Side-chain recognition between a minibinder and a DUF222 domain-containing protein

The target is a DUF222 domain-containing protein from Propionibacteriales, possibly a single domain of it.

Target sequence: MLGRVEFTEAELTIALTAAGKATLAAQSREIRKGRVDVEDSWRALGGYGRYQLLHRLGDQLLPVLASLPDVDRVHGERPSYSAAQVRAAVAEHAEDAGGRLRRQALVLARTALVQTALSALPPWHDPAQQAPGQEPGDDIPDPR

Starting binder sequence: MFFIFKFFLLRGVNIKKIKSILFYRLKQLKEFAEELGLLSDESFRKKFKDVHRRIKKADDKKEAEEVNEALDEIEMAIFEYKRKR

The two are predicted to dock like this:
């Protein structure tokens, strides 16, 4: 079995960290205006602040990420999901927000956050393609 | 208190995805402990090592739930240390 989308711990860390930084930007006009570097704000949270934010985001986003359809992984590519797929997964796990409009707003915001998290993932690296003695582009050449 | 774990049990998420989430949680707790200097404490290092092994060996959701409870206990121990400082 090769290349199925089961997000690794490392990928979840990358994705949730990106979501955390997006959350900081969404909450701070100074970051959005470029007056404050989001990386500086991330460091300034401290270990406890980052832990608290990532814990809260984990509660919200990990069920969504875990429920996305399994797709085949392709070396050098990120997993790709349509906006509709992401929104459906978000809507499936969204908590009751006290009204239809508030739930719709929650789903929209969380969908954007998941899309940010997914776009931060590195292209997948197939361990089999780095066997000793192999070079990029090892496919059998077209007959010449 | 990760209520997310009970959600995974109810939604039928497979054991491999649950284990990835547990490793993620373990990494977050370990980084938090490291910033507090707690990784110099053998008791914390042993707790993290024990849980890591239990995640690797977990074969069903009941075992995963027990590991998640162990992670809750580590979290509480970290907060106890933080409060004393």
């Amino acid at each position: 079995m090769l290349g199925r989308v089961e997000f690794t711990e490392a990928e979840l860390t990358i994705a949730l960290t990106a979501a955390g930084k997006a959350t900081l930007a969404a909450q701070s006009r100074e970051i959005r205006k470029g007056r404050v570097d989001v990386e500086d704000s991330w460091r300034a949270l401290g270990g406890y602040g980052r832990y608290q934010l990532l814990h809260r985001l984990g509660d919200q986003l990990l069920p969504v990420l875990a429920s996305l359809p399994d797709v085949d992984r392709v070396h050098g590519e990120r997993p790709s999901y349509s906006a509709a797929q992401v929104r459906a997964a978000v809507a499936e796990h969204a908590e009751d927000a006290g009204g239809r409009l508030r739930r719709q707003a929650l789903v929209l915001a969380r969908t954007a956050l998941v899309q940010t998290a997914l776009s931060a993932l590195p292209p997948w690296h197939d361990p089999a393609q780095q066997a000793p003695g192999q070079e990029p582009g090892d496919d059998i050449p077209d007959p010449r | 208190m990760f209520f997310i774990f009970k959600f995974f049990l109810l939604r039928g998420v497979n054991i491999k995805k649950i284990k990835s989430i547990l490793f993620y949680r373990l990494k977050q707790l370990k980084e938090f402990a490291e910033e507090l200097g707690l990784l110099s404490d053998e008791s914390f290092r042993k707790k993290f090592k024990d849980v890591h092994r239990r995640i690797k060996k977990a074969d069903d959701k009941k075992e995963a739930e027990e590991v998640n409870e162990a992670l809750d206990e580590i979290e509480m121990a970290i907060f106890e240390y933080k409060r004393k400082r």

All structures and binding effects described here are predicted by computation, and none is an experimental result.

The first mutant carries p.Phe79Ile in the binder's third helix, where the phenylalanine rests against target Tyr48 and Tyr51. Compared with the starting design, the edit is predicted to impair binding. Isoleucine only grazes Tyr48 and loses Tyr51. It is still hydrophobic, but its shorter, branched side chain probably cannot cover the tyrosines as a flat ring does. The starting sequence remains the best design so far.

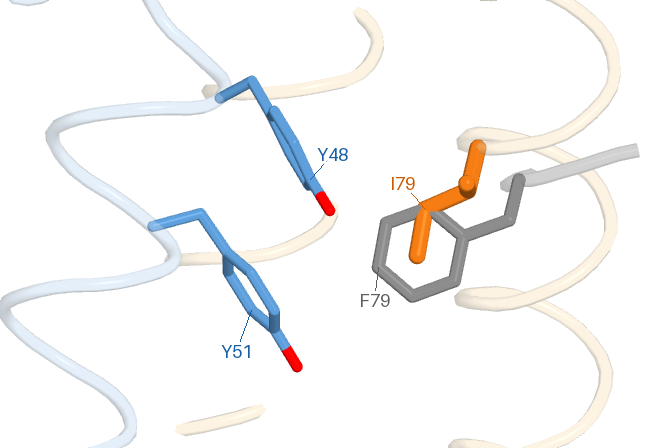
Binder edit p.Phe79Ile beside target Tyr48 and Tyr51, with the old side chain in gray, the new one in orange and target residues in blue. Dashes in these pictures mark polar contacts in a single prediction; some don't hold up in repeat predictions, and the text doesn't count them.

In the binder's first helix, p.Tyr24Ile replaces a ring that lies across target Leu12, Thr13, Leu16 and Leu62. This is expected to reduce affinity sharply, and the edit is not kept. The mutant cannot be placed reliably on the target, so there are no trustworthy contacts to explain the loss.

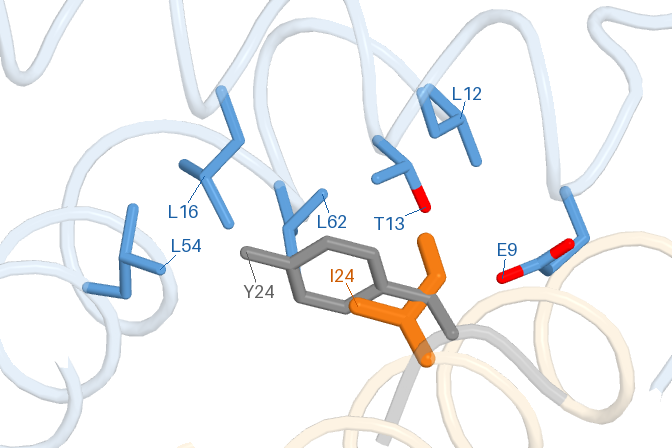
Binder edit p.Tyr24Ile with target Glu9, Leu12, Thr13, Leu16, Leu54 and Leu62.

The next mutant combines p.Phe2Gln, p.Ile21Trp and p.Lys82Ile. Binder Phe2 brushes target His55, Ile21 sits against target Leu62, and Lys82 lies along target Tyr48. The combination is a much poorer predicted binder and is dropped. Gln2 and Ile82 make no lasting contact, while Trp21 only skims target Leu12 and Leu62. Binder Ile4, Lys17 and Tyr24 also lose interactions. A tryptophan too bulky for its site could have disturbed its neighbors, although the effects of the three edits cannot be separated.

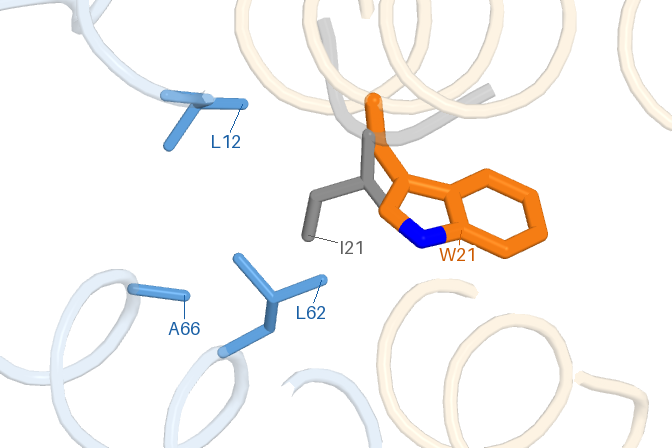
Binder edit p.Ile21Trp with target Leu12, Leu62 and Ala66.

The edits p.Lys16Glu, p.Lys17Gly and p.Ser20Thr fall together in the first helix. Both binder lysines touch target Glu6, and Lys17 also meets Ala66, hydrogen-bonds to its backbone and forms a salt bridge with Asp70. Binder Ser20 hydrogen-bonds to the backbone of target Phe7. The set is predicted to be tolerated, with no clear gain, and is not carried forward. Glu16 is disengaged, Gly17 grazes target Val5, and Thr20 settles against target Thr8 and Glu9. In the binder's opening loop, Ile4 loses target Asp59, but Phe3, Lys6 and Asn14 find target His55, Asp59 and Gly3, respectively. These gains may offset the lost lysine interactions.

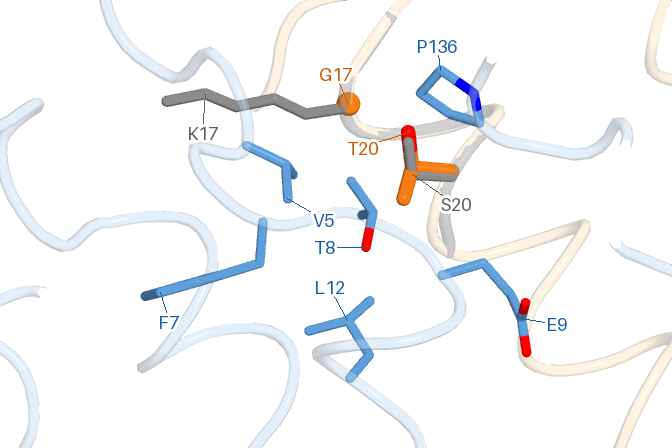
Binder edits p.Ser20Thr and p.Lys17Gly, with the old binder laid onto the new pose, near target Val5, Phe7, Thr8, Glu9 and Leu12.

Another mutant introduces p.Phe7His, p.Arg11His and p.Gln28Tyr. Before the change, binder Phe7 leans on target His93, Arg11 brushes target Glu92, and Gln28 contacts target Tyr51. Together the edits are computed to be unfavorable, and they are set aside. His7 touches target Pro63 and hydrogen-bonds to His93, while Tyr28 lies against target Tyr51 and Leu54 and hydrogen-bonds to His55. His11 has no partner, and binder Lys27 no longer lies against target Glu9. The contacts look richer overall and do not account for the decline.

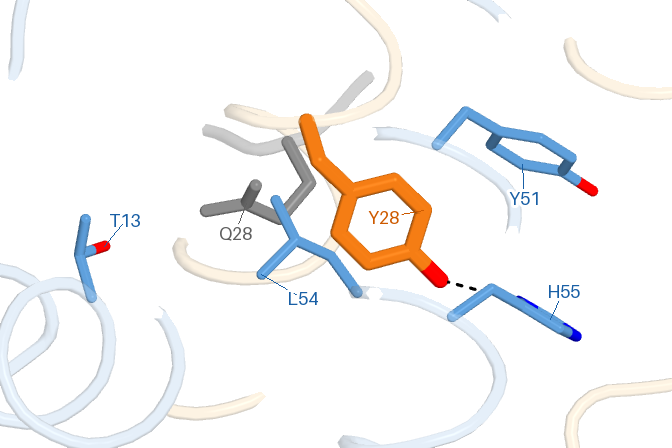
Binder edit p.Gln28Tyr with target Thr13, Tyr51, Leu54 and His55.

With p.Ile4Val, p.Val13Asn and p.Lys17Pro, the changes reach binder Ile4, which rests on target Asp59 and Pro63, Val13, which grazes target Ala66, and Lys17, with its links to target Glu6, Ala66 and Asp70. This mutant is expected to have reduced affinity and is not retained. Val4 keeps the old partners, adds target Leu62 and makes a backbone hydrogen bond to Asp59. Asn13 and Pro17 are out of contact, and binder Lys27 loses its salt bridge to target Glu9. Since a mutant with glycine at position 17 is tolerated, losing the lysine is an incomplete explanation. Proline, which lacks a backbone amide hydrogen, may also strain the helix.

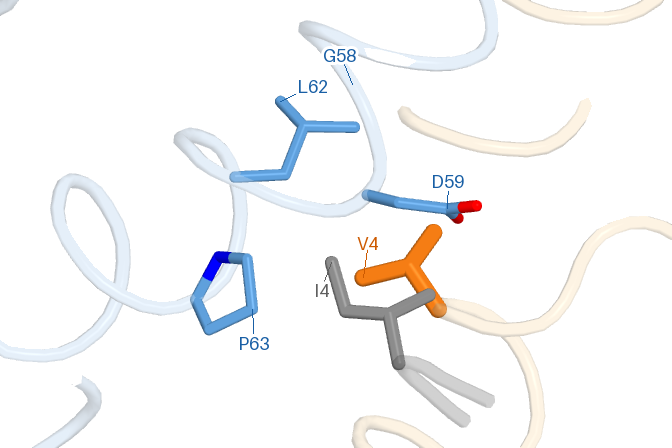
Binder edit p.Ile4Val with target Gly58, Asp59, Leu62 and Pro63.

The single edit p.Tyr24Ser removes the binder ring that covers target Leu12, Thr13, Leu16 and Leu62. It is predicted to be severely damaging and is discarded. As with isoleucine, no dependable bound arrangement emerges. A small polar side chain is plausibly a poor match for a leucine-rich surface, though polarity cannot explain the isoleucine result.

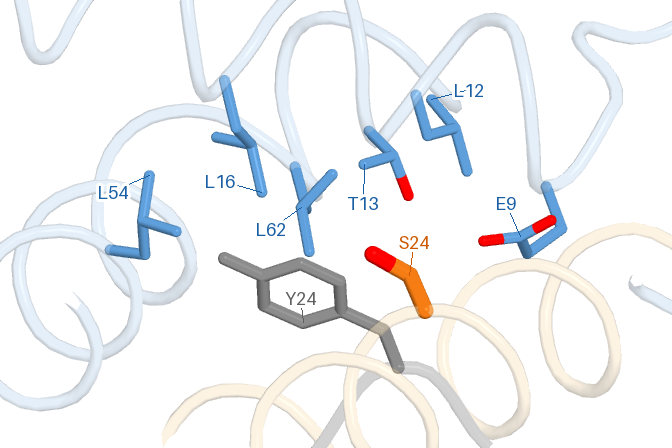
Binder edit p.Tyr24Ser with target Glu9, Leu12, Thr13, Leu16, Leu54 and Leu62.

Farther along the same helix come p.Gln28Gly, p.Phe32Leu and p.Glu35Lys. Binder Gln28 touches target Tyr51, and Phe32 fits against target Gly47, Tyr48 and Tyr51. Binder Glu35 contacts Gly47, hydrogen-bonds to its backbone and pairs with target Arg50. The edits are predicted to impair binding greatly and are left behind. The binder adopts a different pose, in which none of the new residues holds on to the target. A flexible glycine in the helix, a missing aromatic ring and a positive charge facing Arg50 could each contribute.

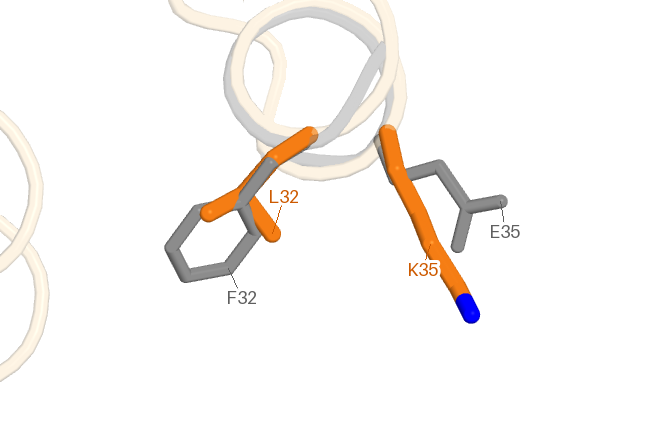
Binder edits p.Phe32Leu and p.Glu35Lys, with the old binder laid onto the new pose and no target residue near enough to draw.

In the binder's opening loop, p.Phe7Gln replaces the ring that leans on target His93. Predicted binding is essentially unchanged, and the starting design stays in place. Gln7 makes no persistent contact, but binder Arg11 takes over at His93. Binder Ser20 also gains target Thr8, while Glu75 ceases to lie against target Tyr51. The loop seems able to exchange one contact for another.

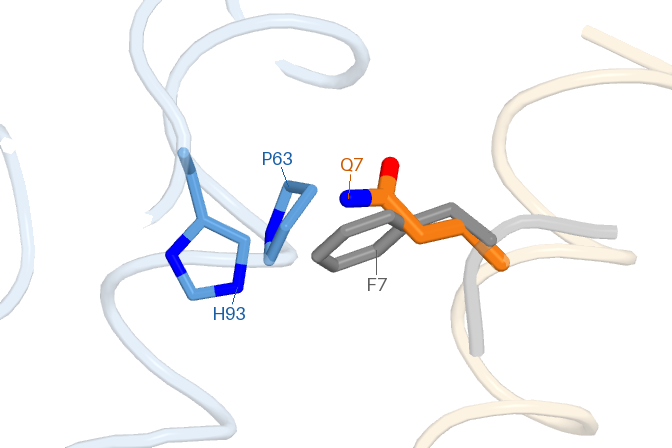
Binder edit p.Phe7Gln with target Pro63 and His93.

The edit p.Tyr24Val again replaces the binder tyrosine spanning target Leu12, Thr13, Leu16 and Leu62. It is predicted to improve binding, and this mutant becomes the best design so far. Val24 nestles against target Glu9 and Leu12. Binder Lys27 moves its side-chain packing from Glu9 to target Thr13 while keeping the salt bridge, Gln28 reaches target Leu54, and Ile4 loosens from target Asp59. A compact nonpolar residue may let the helix settle differently against the target. The contacts do not reveal why isoleucine, only one methylene group larger, fares so differently.

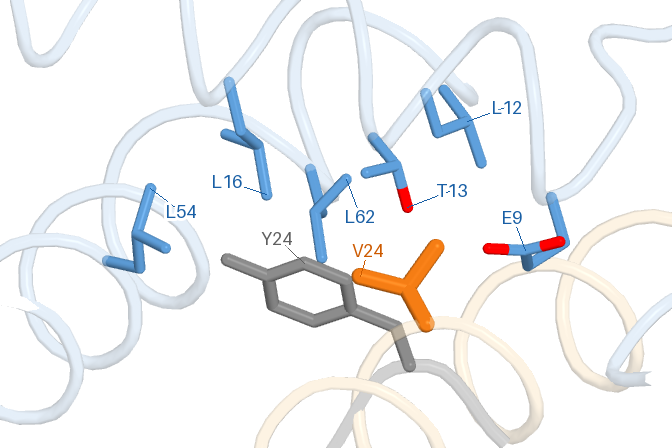
Binder edit p.Tyr24Val with target Glu9, Leu12, Thr13, Leu16, Leu54 and Leu62.

On the Val24 background, the next mutant adds p.Phe3Leu, p.Ile21Phe and p.Phe32Met. Here binder Phe3 lies against target Tyr51, Gln52 and His55, Ile21 against target Leu62, and Phe32 against target Gly47, Tyr48 and Tyr51. The result is computed to be strongly unfavorable, so these edits go no further. The pose shifts, and Leu3 only brushes target Asp59. Phe21 spreads over target Leu12, Leu62 and Ala66, while Met32 keeps the partners of the old ring. In the loop, binder Ile4 and Phe7 regain contacts as Leu10 loses target Pro63. Losing the ring at position 3 or crowding position 21 might drive the shift, but neither edit is tested alone.

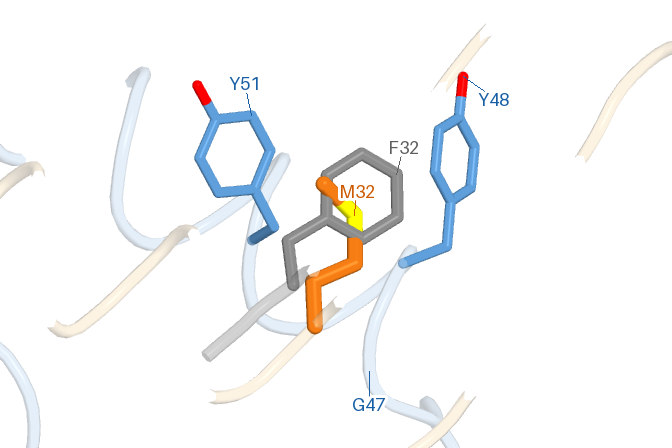
Binder edit p.Phe32Met with target Gly47, Tyr48 and Tyr51.

The edits p.Ile4Glu, p.Lys27His and p.Glu35Ser are also made on the Val24 design. Binder Ile4 now only grazes target His55 and Asp59. Lys27 touches target Thr13 and forms a salt bridge with Glu9, and Glu35 touches target Gly47 and forms one with Arg50. The combination is expected to enhance affinity, and all three edits join Val24 in the best design so far. Glu4 remains peripheral, His27 keeps Thr13, and Ser35 lightly touches target Gly47 and Tyr48. Binder Lys17 gains a hydrogen bond to the backbone of target Leu68, while Phe32 loses Gly47. Both salt bridges disappear, perhaps at little cost because water competes for exposed charges. The contacts do not show which edit supplies the gain.

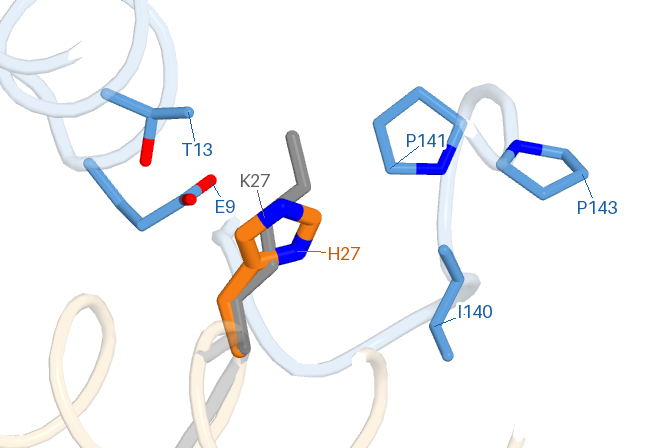
Binder edit p.Lys27His with target Glu9, Thr13, Ile140, Pro141 and Pro143.

In the binder's third helix, p.Lys82His changes a residue lying along target Tyr48. The edit is computed to be neutral and is not adopted. Histidine preserves that contact, while binder Phe32 regains target Gly47 and Phe79 meets target Tyr51. Either a lysine chain or an imidazole ring can apparently cover this tyrosine.

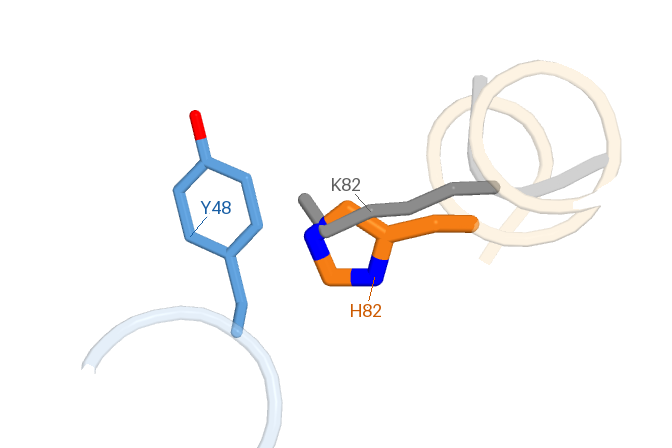
Binder edit p.Lys82His with target Tyr48.

The reversion p.Val24Tyr replaces a binder valine that now contacts target Glu9, Leu12 and Leu62. Expected affinity stays about level, and valine is kept. Tyrosine recovers its place over target Leu12, Thr13, Leu16 and Leu62. Meanwhile, binder Gln28 loses its contact and backbone hydrogen bond with target Leu54, and Lys17 loses its bond to target Leu68. Broader hydrophobic coverage may balance these losses, and the earlier advantage of valine appears to depend on the surrounding sequence.

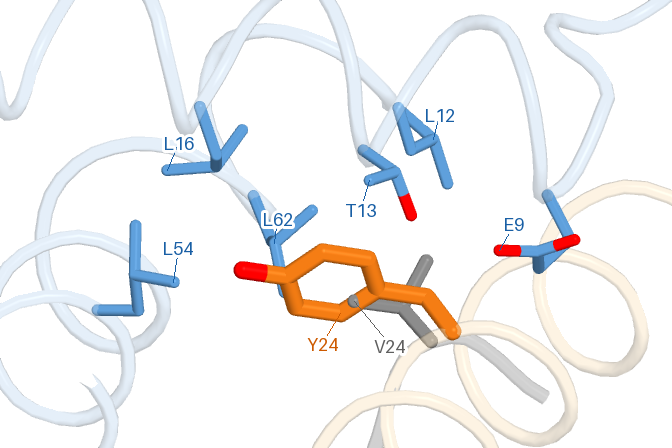
Binder edit p.Val24Tyr with target Glu9, Leu12, Thr13, Leu16, Leu54 and Leu62.

Another mutant joins p.Val24Tyr to p.Phe44Tyr and p.Glu66Asp. Binder Val24 contacts target Glu9, Leu12 and Leu62, whereas binder Phe44 and Glu66, in the second and third helices, have no regular target partner. This set is predicted to be tolerated without benefit, leaving the best design so far unchanged. Tyr24 covers the same patch as before, and binder Gln28 again lets go of target Leu54. Tyr44 and Asp66 stay out of contact, consistent with conservative changes outside the interface mattering little.

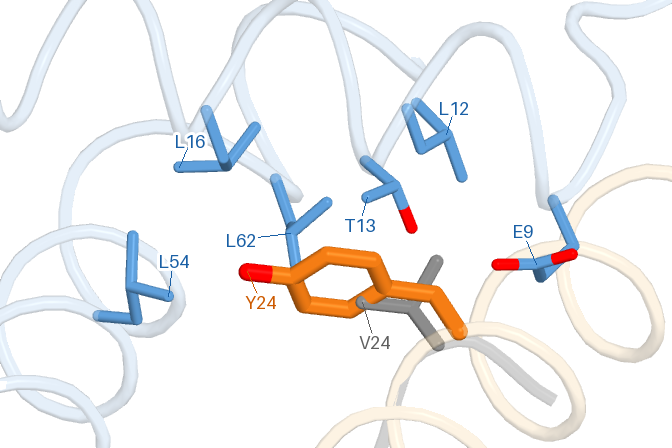
Binder edit p.Val24Tyr, from the mutant that also carries p.Phe44Tyr and p.Glu66Asp, with target Glu9, Leu12, Thr13, Leu16, Leu54 and Leu62.

The next combination is p.Glu31Pro, p.Phe32Leu and p.His52Phe. Binder Phe32 rests against target Tyr48 and Tyr51, while Glu31 and His52 make no sustained contact. The mutant is a far poorer predicted binder and is not kept. Leu32 still touches both tyrosines, Phe52 reaches target Ile140, and Pro31 has no partner. Binder Lys17 loses its bond to target Leu68. Proline may distort the first helix, and leucine may fit the tyrosines less well than a ring, but these effects cannot be told apart.

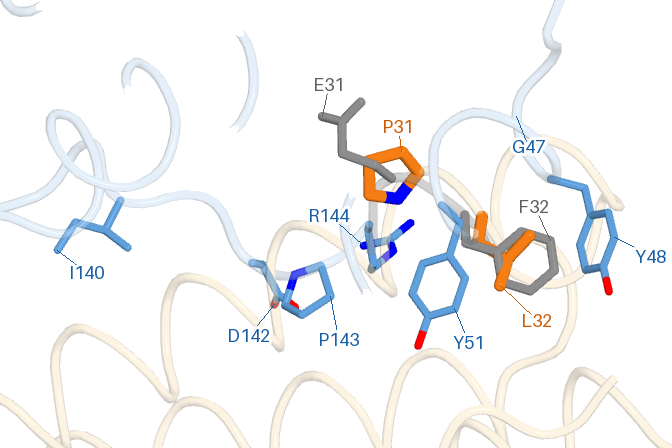
Binder edits p.Phe32Leu and p.Glu31Pro with target Gly47, Tyr48, Tyr51, Ile140 and Asp142 to Arg144.

The best design overall carries p.Ile4Glu, p.Tyr24Val, p.Lys27His and p.Glu35Ser. It is a much better predicted binder than the starting design, and its interface is modelled with confidence.

Final binder sequence: MFFEFKFFLLRGVNIKKIKSILFVRLHQLKEFAESLGLLSDESFRKKFKDVHRRIKKADDKKEAEEVNEALDEIEMAIFEYKRKR

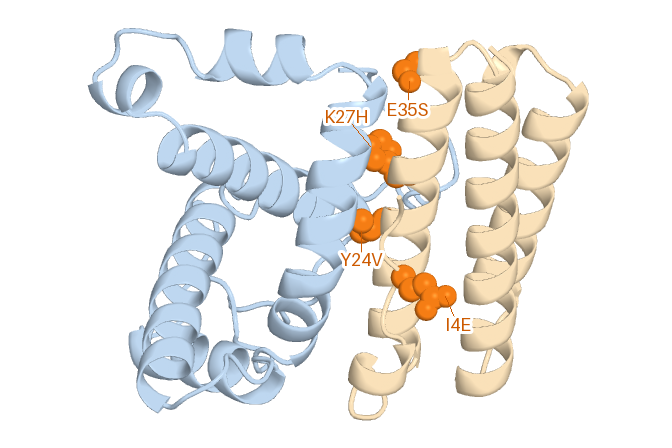
The whole final complex, with the target in pale blue, the binder in pale orange and the side chains that differ from the start as orange spheres.

The predictions favor a binder that covers two regions of this target. The hydrophobic surface around target Leu12 and Leu62 is best served by isoleucine at binder position 21 and valine or tyrosine at 24. Isoleucine and serine at 24 are to be avoided, and aromatic residues at 21 appear only in much poorer predicted binders. Target Tyr48 and Tyr51 are covered by binder Gln28, Leu29, Phe32, Glu75, Phe79 and either lysine or histidine at 82. Phenylalanine is preferred to isoleucine at 79. It is also the safer choice at 32, where every replacement comes with a large predicted loss, though always alongside other edits.

Around these regions, the favored design hydrogen-bonds to the target backbone, with binder Lys17 reaching Ala66 and Leu68, Ser20 reaching Phe7, and Gln28 reaching Leu54. Its opening loop lays nonpolar side chains on target His55, Leu62, Pro63 and Ala66, with Phe3 worth keeping and room for polar residues at 4 and 7. The salt bridges from binder positions 27 and 35 appear dispensable, while proline in the first helix occurs only in mutants predicted to bind less well.